# Designing a minibinder for a Bacteroidia SPOR domain-containing protein

The target is a SPOR domain-containing protein from Bacteroidia.

Target sequence: MQHLKKERQEKAKPEQKEKTYDTGEYTQPANYGDVSMRSEEVEVVRGAIDHKAKYFIILGSFSVEDNANKLVRRLAKQGFAPNILRSPSGMYRVSGYYFNDERAARMEVDAIRKKYPEYDDLWLLIKK

Starting binder: NEDEEEEEEEEELRGSLEALEKAVEKLERGEEISMQLLVQEAGTVALAMRELGRPGVEEFERMVEELKRLADAGERERFIELAKEFVRRVRESQ

This is the structural model for those sequences.
Amino acid sequence: MQHLKKERQEKAKPEQKEKTYDTGEYTQPANYGDVSMRSEEVEVVRGAIDHKAKYFIILGSFSVEDNANKLVRRLAKQGFAPNILRSPSGMYRVSGYYFNDERAARMEVDAIRKKYPEYDDLWLLIKK
Amino acid sequence: NEDEEEEEEEEELRGSLEALEKAVEKLERGEEISMQLLVQEAGTVALAMRELGRPGVEEFERMVEELKRLADAGERERFIELAKEFVRRVRESQ
């Protein structure tokens, strides 16, 4: 199933951000990478999304809607809450969770990366 | 093909319900599971039921809204009780 990872992220991951985790006395070590963030004016194509939703953890992006639907089914079985957003360029962005708070989103990114190595190339979409 | 699509949707419903049940059990045992994310997972189950055209989905959608309210209020014990009831009722409706 590793081949789906490359197809999932066709054009979405050129940059990563520094860690912004609240450290107090220490910096989180090697298991917490920064996450790329992109702002897009997206349209909800599939899913029940809270009107306050601002941050979406994108686990795959596809040019063909049927491939996005396949990832949705897989994510639902894994216990995510998948939705599909359509970008202005026509890409289908598959999200696993949404948030109205950036810190909550970043904490969940870290949790997903620890539990699911296949999603280590995820990114955060900020819905315009 | 309608038969294949329906089978995939039923598998999605079953799988998402199983995942939700396990997550609720972890929360009940005291594991740090986000109630807000469980609300979204319950919403995924309700959406799958709607896509399958199951009767009574409006009741399950109302239960998801109440789960959201309980999560927002931090009422953990009531949240767990309702989430378990949600899983039970969805399973019985299948």
């Amino acid at each position: 199933m590793q081949h789906l990872k490359k197809e999932r992220q066709e054009k979405a991951k050129p940059e990563q951000k520094e860690k912004t985790y609240d450290t107090g006395e220490y910096t989180q070590p090697a298991n917490y990478g920064d996450v790329s963030m992109r702002s897009e004016e997206v349209e909800v194509v599939r899913g029940a999304i809270d009107h306050k939703a601002k941050y979406f953890i994108i686990l795959g992006s596809f040019s063909v809607e049927d491939n996005a639907n396949k990832l949705v089914r897989r994510l639902a079985k894994q216990g995510f809450a998948p939705n599909i957003l359509r970008s202005p360029s026509g890409m289908y962005r598959v999200s696993g969770y949404y948030f109205n708070d950036e810190r909550a989103a970043r904490m969940e990114v870290d949790a997903i990366r620890k539990k699911y190595p296949e999603y280590d190339d995820l990114w955060l979409l900020i819905k315009k | 093909n309608e038969d294949e699509e329906e089978e995939e949707e039923e598998e999605e419903l079953r799988g998402s319900l199983e995942a939700l049940e396990k997550a609720v059990e972890k929360l009940e045992r005291g594991e740090e599971i986000s109630m807000q994310l469980l609300v979204q997972e319950a919403g995924t189950v309700a959406l799958a039921m709607r896509e399958l055209g199951r009767p009574g989905v409006e009741e399950f959608e109302r239960m998801v809204e109440e789960l959201k309210r309980l999560a927002d209020a931090g009422e953990r014990e009531r949240f767990i009780e309702l989430a378990k009831e949600f899983v039970r009722r969805v399973r019985e409706s299948q």

Every structure and binding change here is a computational prediction rather than an experimental observation.

## Helices 1 and 2

The first candidate makes four binder substitutions: E8I, L37Y, L47Q and K68E. Glu8 forms a salt bridge with target Arg73, Leu37 rests on the target's Tyr97, Phe99 and Glu108, Leu47 meets its Gly47, and Lys68 grazes its Asp50. The candidate scores far below the starting design, which remains the current lead. No reliable bound arrangement emerges, leaving the cause unclear.

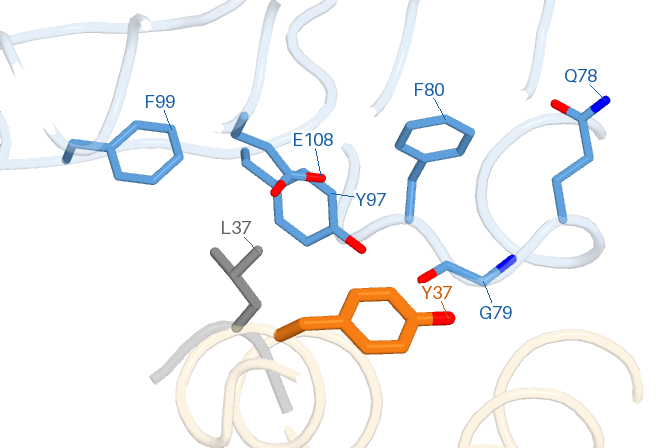
L37Y overlaid on the earlier pose near target Tyr97, Phe99 and Glu108, with the old side chain gray, the new one orange and target residues blue. Only one of the repeated predictions is pictured each time, with dashes for its possible hydrogen bonds; a bond that most other predictions lack is treated as absent in the text.

Next come G15A, V39A, T44V and L47Y. Gly15 brushes target Ala76 and Lys77, Val39 has no stable partner, Thr44 sits loosely by target Ala81 and Pro82, and Leu47 touches target Gly47. Predicted affinity increases, and all four enter the current lead. Ala15 now meets target Lys77, Val44 nestles against target Ala81 and Pro82, and Tyr47 spans the target's Arg46, Gly47 and Ala48. Elsewhere, binder Glu9 gains a salt bridge to target Arg46, while Glu11 loses its bridge to target Lys77. Fuller nonpolar packing probably helps, though no substitution can be credited alone.

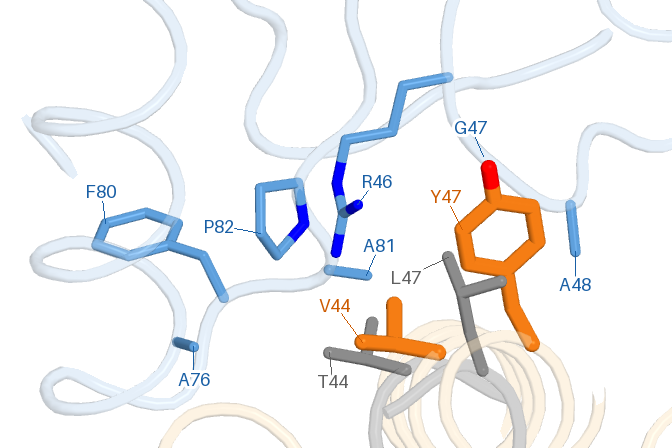
L47Y and T44V beside target Arg46, Gly47, Ala48, Ala81 and Pro82.

E12V and L37H replace a glutamate that pairs with target Arg46 and touches Arg73, and the leucine on the target's Tyr97, Phe99 and Glu108. This candidate is superior by the score and becomes the current lead. Val12 lies against target Arg73, His37 retains target Tyr97 and Glu108, and binder Glu11 now bridges to target Arg73 and Lys77. Valine may suit arginine's hydrocarbon stem, while histidine offers a more polar neighbor for glutamate.

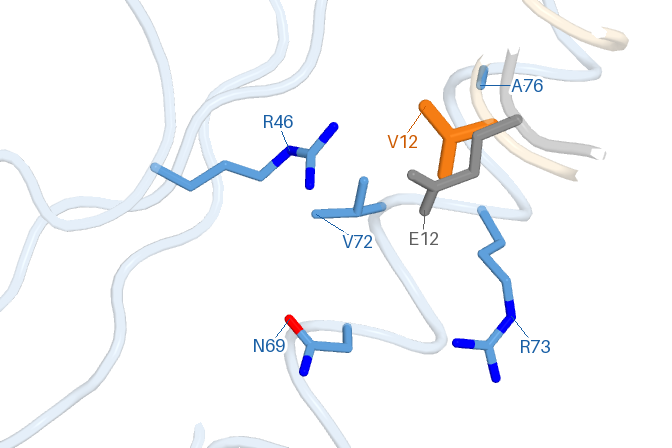
E12V near target Arg46, Val72, Arg73 and Ala76.

E9W and K68N each remove a salt bridge, from Glu9 to target Arg46 and from Lys68 to target Asp50. The predicted effect is strongly negative. The binder shifts, with Trp9 lying on target Val72 and Arg73, and Asn68 hydrogen-bonding to target Tyr98. Trading a charge pair for a bulky ring may pull helix 1 out of position.

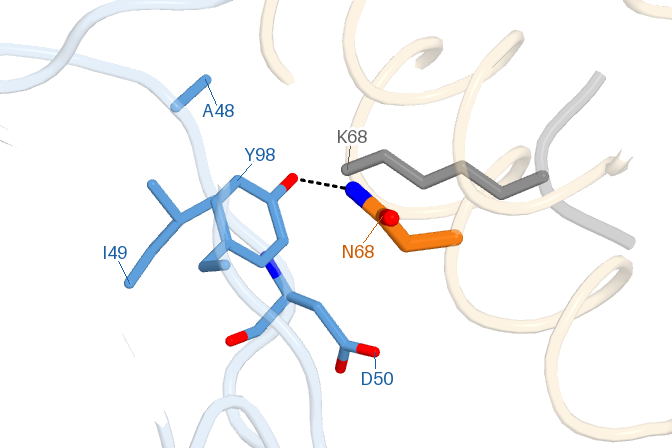
K68N near target Asp50 and Tyr98.

## The middle of helix 2

Q40W and V44T alter neighboring helical turns. Gln40 lies against target Tyr98 and hydrogen-bonds to its backbone, while Val44 covers target Ala81 and Pro82. Predicted affinity decreases sharply, and the model cannot place the binder with confidence. Tryptophan probably cannot reproduce glutamine's bond, and threonine returns a hydroxyl to a nonpolar patch.

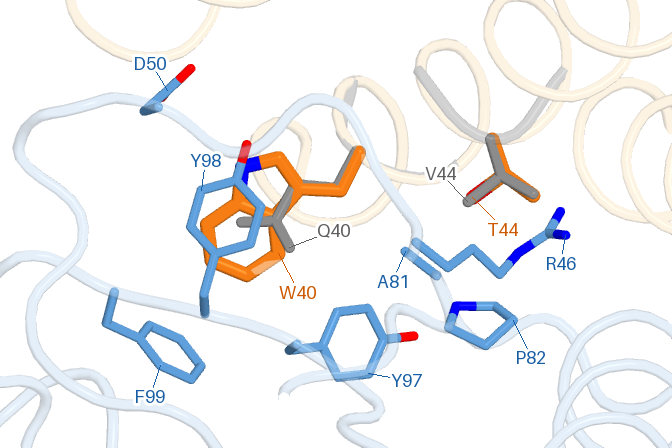
Q40W and V44T overlaid on the earlier pose near target Ala81, Pro82 and Tyr98.

Another candidate combines E11V, Q40S, V44I and K68A. Glu11 pairs with target Arg73 and Lys77, Lys68 pairs with target Asp50, and Gln40 and Val44 hold the target's Tyr98 and Ala81–Pro82 patch. It scores far below the current lead, with no dependable pose. Serine may be too short to reach the target backbone, although the other substitutions could contribute.

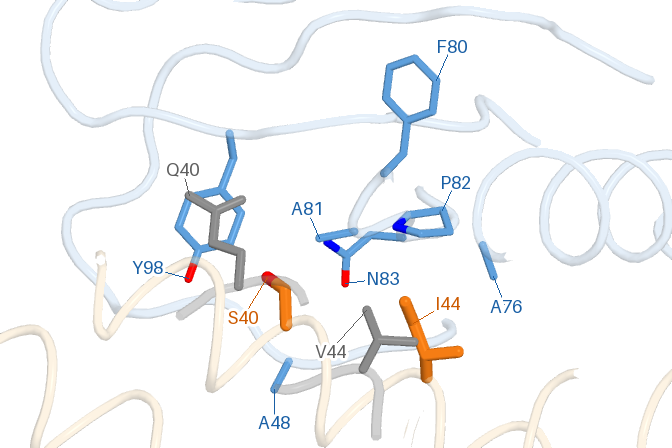
V44I and Q40S near target Ala81, Pro82 and Tyr98.

Q40E and Y47Q change the glutamine bonded to target Tyr98 and the ring lying on target Arg46 and Gly47. The pair is expected to hurt considerably, and the binding geometry is uncertain. Glutamate keeps glutamine's shape but loses its hydrogen-bond donor, while glutamine lacks tyrosine's broad face. Either loss could matter.

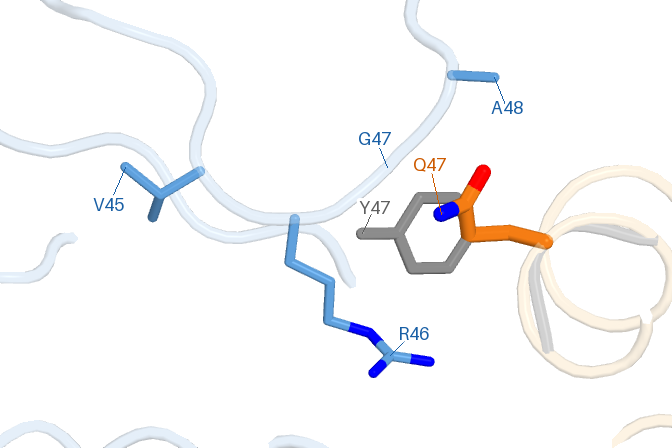
Y47Q overlaid on the earlier pose beside target Arg46, Gly47 and Ala48.

## Around target Arg73 and Asp50

V12I enlarges the valine touching target Arg73, and E65Q neutralizes a helix 3 glutamate close to target Asp50. The candidate is inferior by the score. Ile12 reaches target Val72 as well as Arg73, and Gln65 has no lasting contact, but binder Val44 loses target Pro82. Since easing charge repulsion should be favorable, the extra bulk at position 12 is the likelier problem.

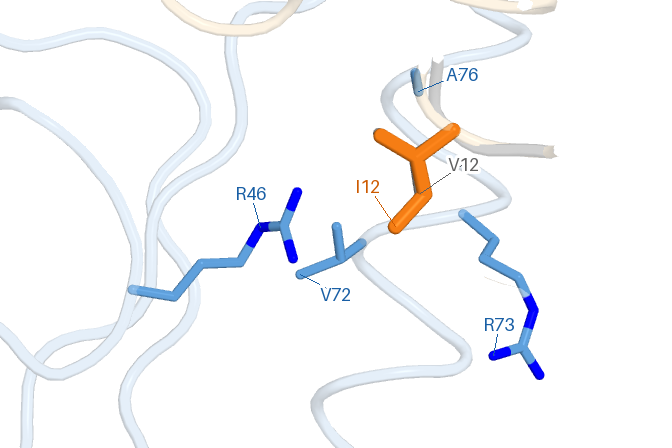
V12I near target Val72, Arg73 and Ala76.

E8G and K68A trim two charged side chains. Glu8 pairs with target Arg73 but also lies near the negatively charged target Asp66, and Lys68 pairs with target Asp50. Predicted affinity is essentially unchanged, and the current lead stays. Gly8 only skims target Arg73, and Ala68 makes no persistent contact. Both bridges appear dispensable, perhaps because water competes for these charges.

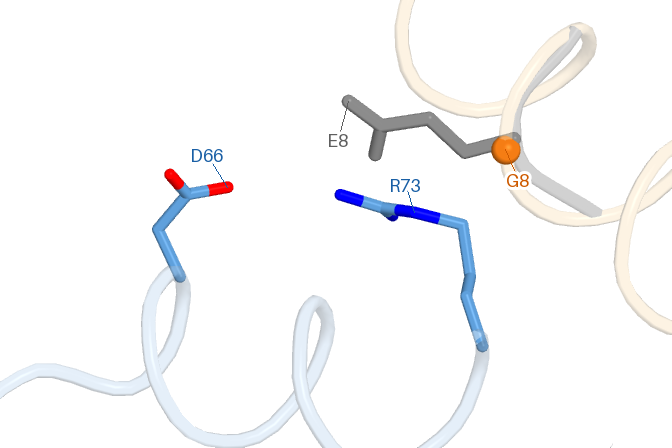
E8G near target Asp66 and Arg73.

E8Q, S16P, E65S and K68N revisit Glu8 on target Arg73 and the Glu65 and Lys68 pair by target Asp50, and also replace Ser16, which brushes target Ala76. The predicted effect is heavily negative. Pro16 still grazes target Ala76, the other new residues find no stable partners, and binder Glu9, Val12 and Ala15 all lose contacts. Proline lacks the backbone NH that a helix needs, so distortion of helix 1 is a plausible explanation.

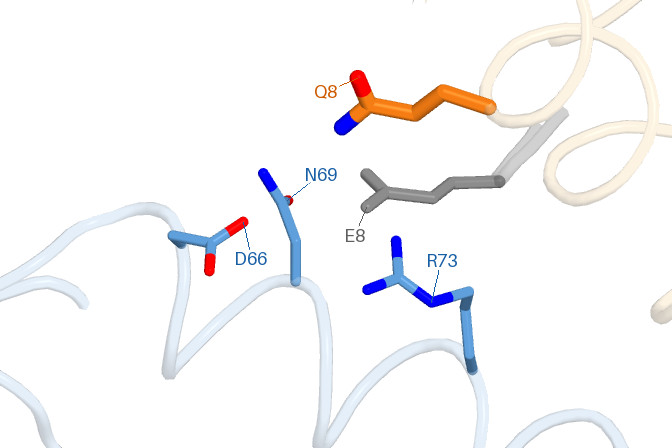
E8Q near target Asp66, Asn69 and Arg73.

## Along the face of helix 2

The following candidate carries H37P, V44A, Y47E and K68Q. The old residues touch the target at Tyr97 and Glu108, Ala81 and Pro82, Arg46 and Gly47, and Asp50, respectively. It scores well below the current lead. Pro37 keeps only target Tyr97, Ala44 only target Ala81, and Glu47 only target Gly47, while Gln68 disengages. Thinner packing along the helix probably adds to any strain from proline.

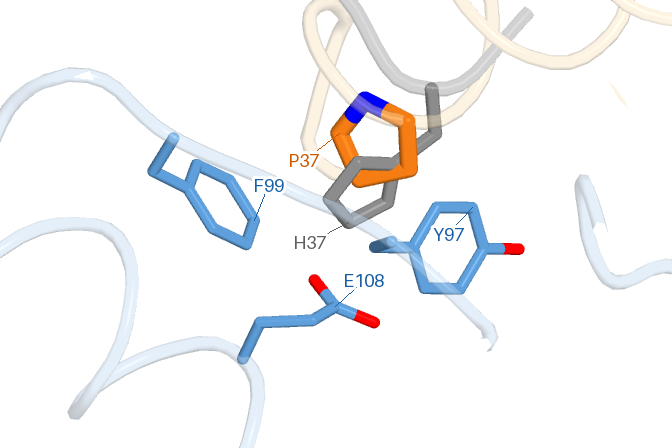
H37P near target Tyr97, Phe99 and Glu108.

E9Y and E41Q replace the glutamates that pair with target Arg46 and rest on target Gly79. Predicted affinity decreases. Tyr9 still touches target Arg46, and Gln41 hydrogen-bonds to the backbone of target Gly79. These contacts apparently do not repay the lost salt bridge.

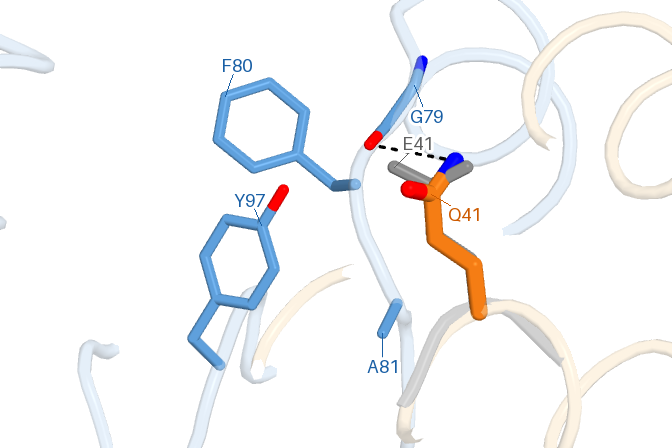
E41Q near target Gly79, Phe80, Ala81 and Tyr97.

V12E and H37L restore starting residues, accompanied by A19K and K68A. In the current lead, Val12 touches target Arg73, His37 meets target Tyr97 and Glu108, Ala19 grazes target Ala76 and Gly79, and Lys68 pairs with target Asp50. The combination is far inferior by the score. The binder moves: Glu12 pairs with target Lys77, Lys19 bonds to the backbone of target Gly79, and Leu37 exchanges target Glu108 for Phe99. The reversions may undo the earlier gain, though Lys19 could also drive the shift.

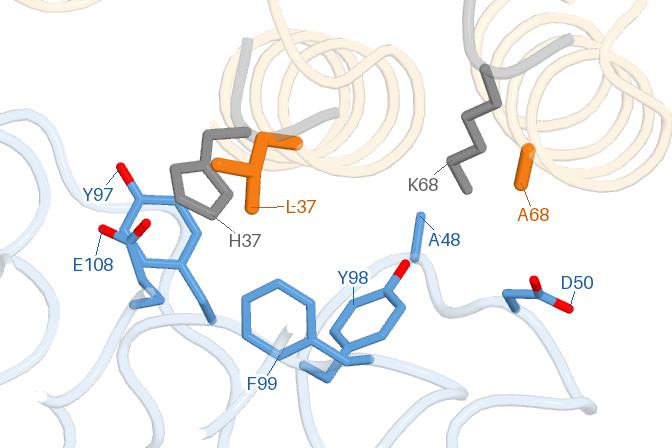
H37L and K68A near target Asp50, Tyr97, Phe99 and Glu108.

E9Y returns with Q40H, altering the partners of target Arg46 and the Tyr98 backbone. Predicted affinity decreases steeply, and no trustworthy pose is found. E9Y retained a pose alongside E41Q, so suspicion falls on histidine, whose rigid ring may not reproduce glutamine's bonding geometry.

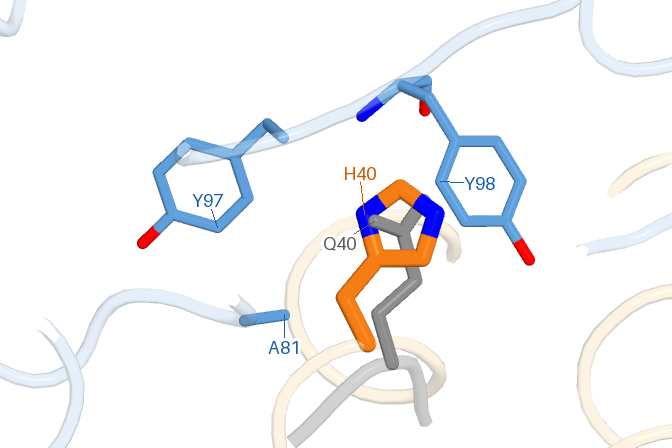
Q40H near target Ala81, Tyr97 and Tyr98.

## Target residues 72 to 82

A19N and V44F enlarge the alanine skimming target Ala76 and Gly79 and the valine on target Ala81 and Pro82. They are expected to hurt substantially. Asn19 bonds to the target backbone at Ala76 and Lys77, and Phe44 extends to target Val72 and Ala76, but binder Glu11 loses target Arg73. The larger side chains may gain contacts at the expense of the overall fit.

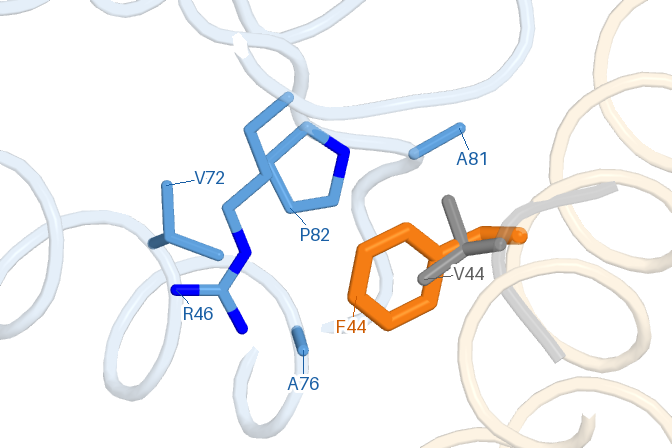
V44F among target Val72, Ala76, Ala81 and Pro82.

E11F and K68D replace the glutamate bridging target Arg73 and Lys77 and the lysine paired with target Asp50. The candidate scores about level with the current lead and is not adopted. Phe11 lies on target Arg73, while Asp68 faces the like charge of target Asp50. Aromatic packing on arginine may stand in for the salt bridges, and position 68 again seems tolerant.

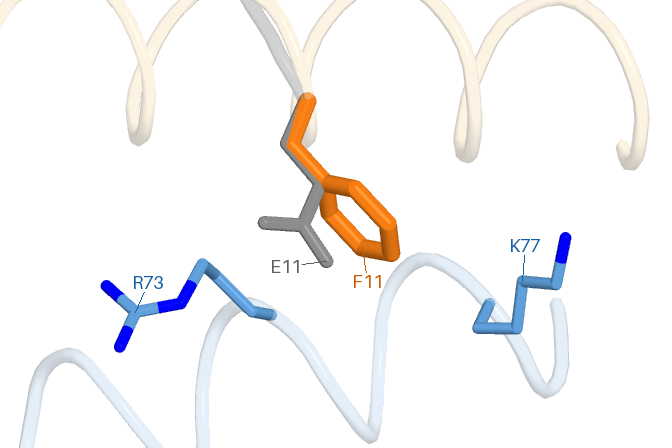
E11F beside target Arg73 and Lys77.

E8Q, A19M, Q40N and E41R change Glu8 on target Arg73, Gln40 on target Tyr98, and Ala19 and Glu41 beside target Gly79. The predicted effect is negative. Gln8 hydrogen-bonds to target Arg73, Met19 touches target Gly79, and Arg41 bonds to that glycine's backbone. Asn40 still bonds to target Tyr98, but no longer to its backbone. The shorter amide may be only a partial replacement, though its effect is not isolated.

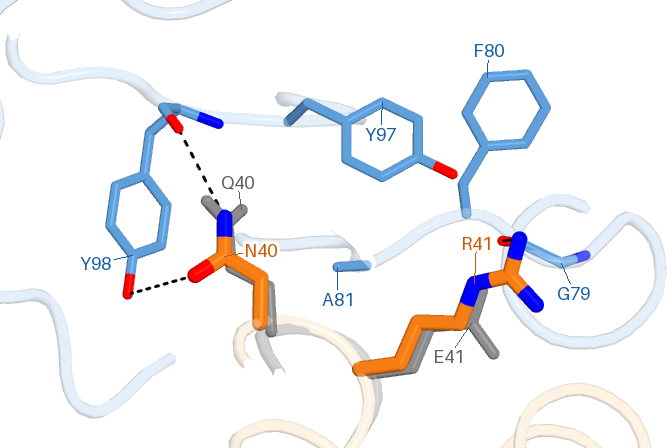
E41R and Q40N near target Gly79, Tyr97 and Tyr98.

## What this target wants from a binder

The best design is the third candidate, carrying E12V, G15A, L37H, V39A, T44V and L47Y. It scores far above the start, with a confidently modelled interface.

Final binder: NEDEEEEEEEEVLRASLEALEKAVEKLERGEEISMQHLAQEAGVVAYAMRELGRPGVEEFERMVEELKRLADAGERERFIELAKEFVRRVRESQ

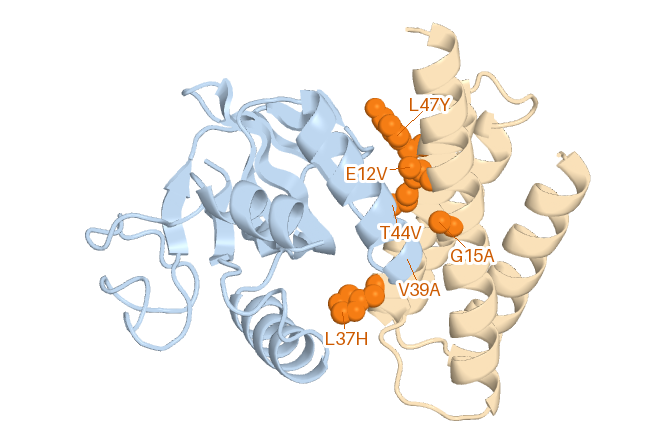
The final complex, with the target pale blue, the binder pale orange and side chains that differ from the start shown as orange spheres.

On binder helix 2, the predictions favor glutamine at 40 to bond with the target's Tyr98 backbone, a compact nonpolar valine at 44 on its Ala81 and Pro82, and tyrosine at 47 across its Arg46 and Gly47. Histidine at 37 suits the target's Tyr97 and Glu108. On helix 1, they favor glutamate at 9 for target Arg46, with small nonpolar residues at 12 and 15 against the target helix bearing Arg73, Ala76 and Lys77. Because substitutions came in groups, these preferences are inferences.

Binder positions 8, 11 and 68 appear more forgiving, since each can lose its salt bridges with little predicted change. The predictions argue against replacing Gln40, putting aromatic rings at 9, adding bulk at 12, 19 or 44, and placing proline in the contact helices. They favor side chains that fit closely over those that simply touch more of the target.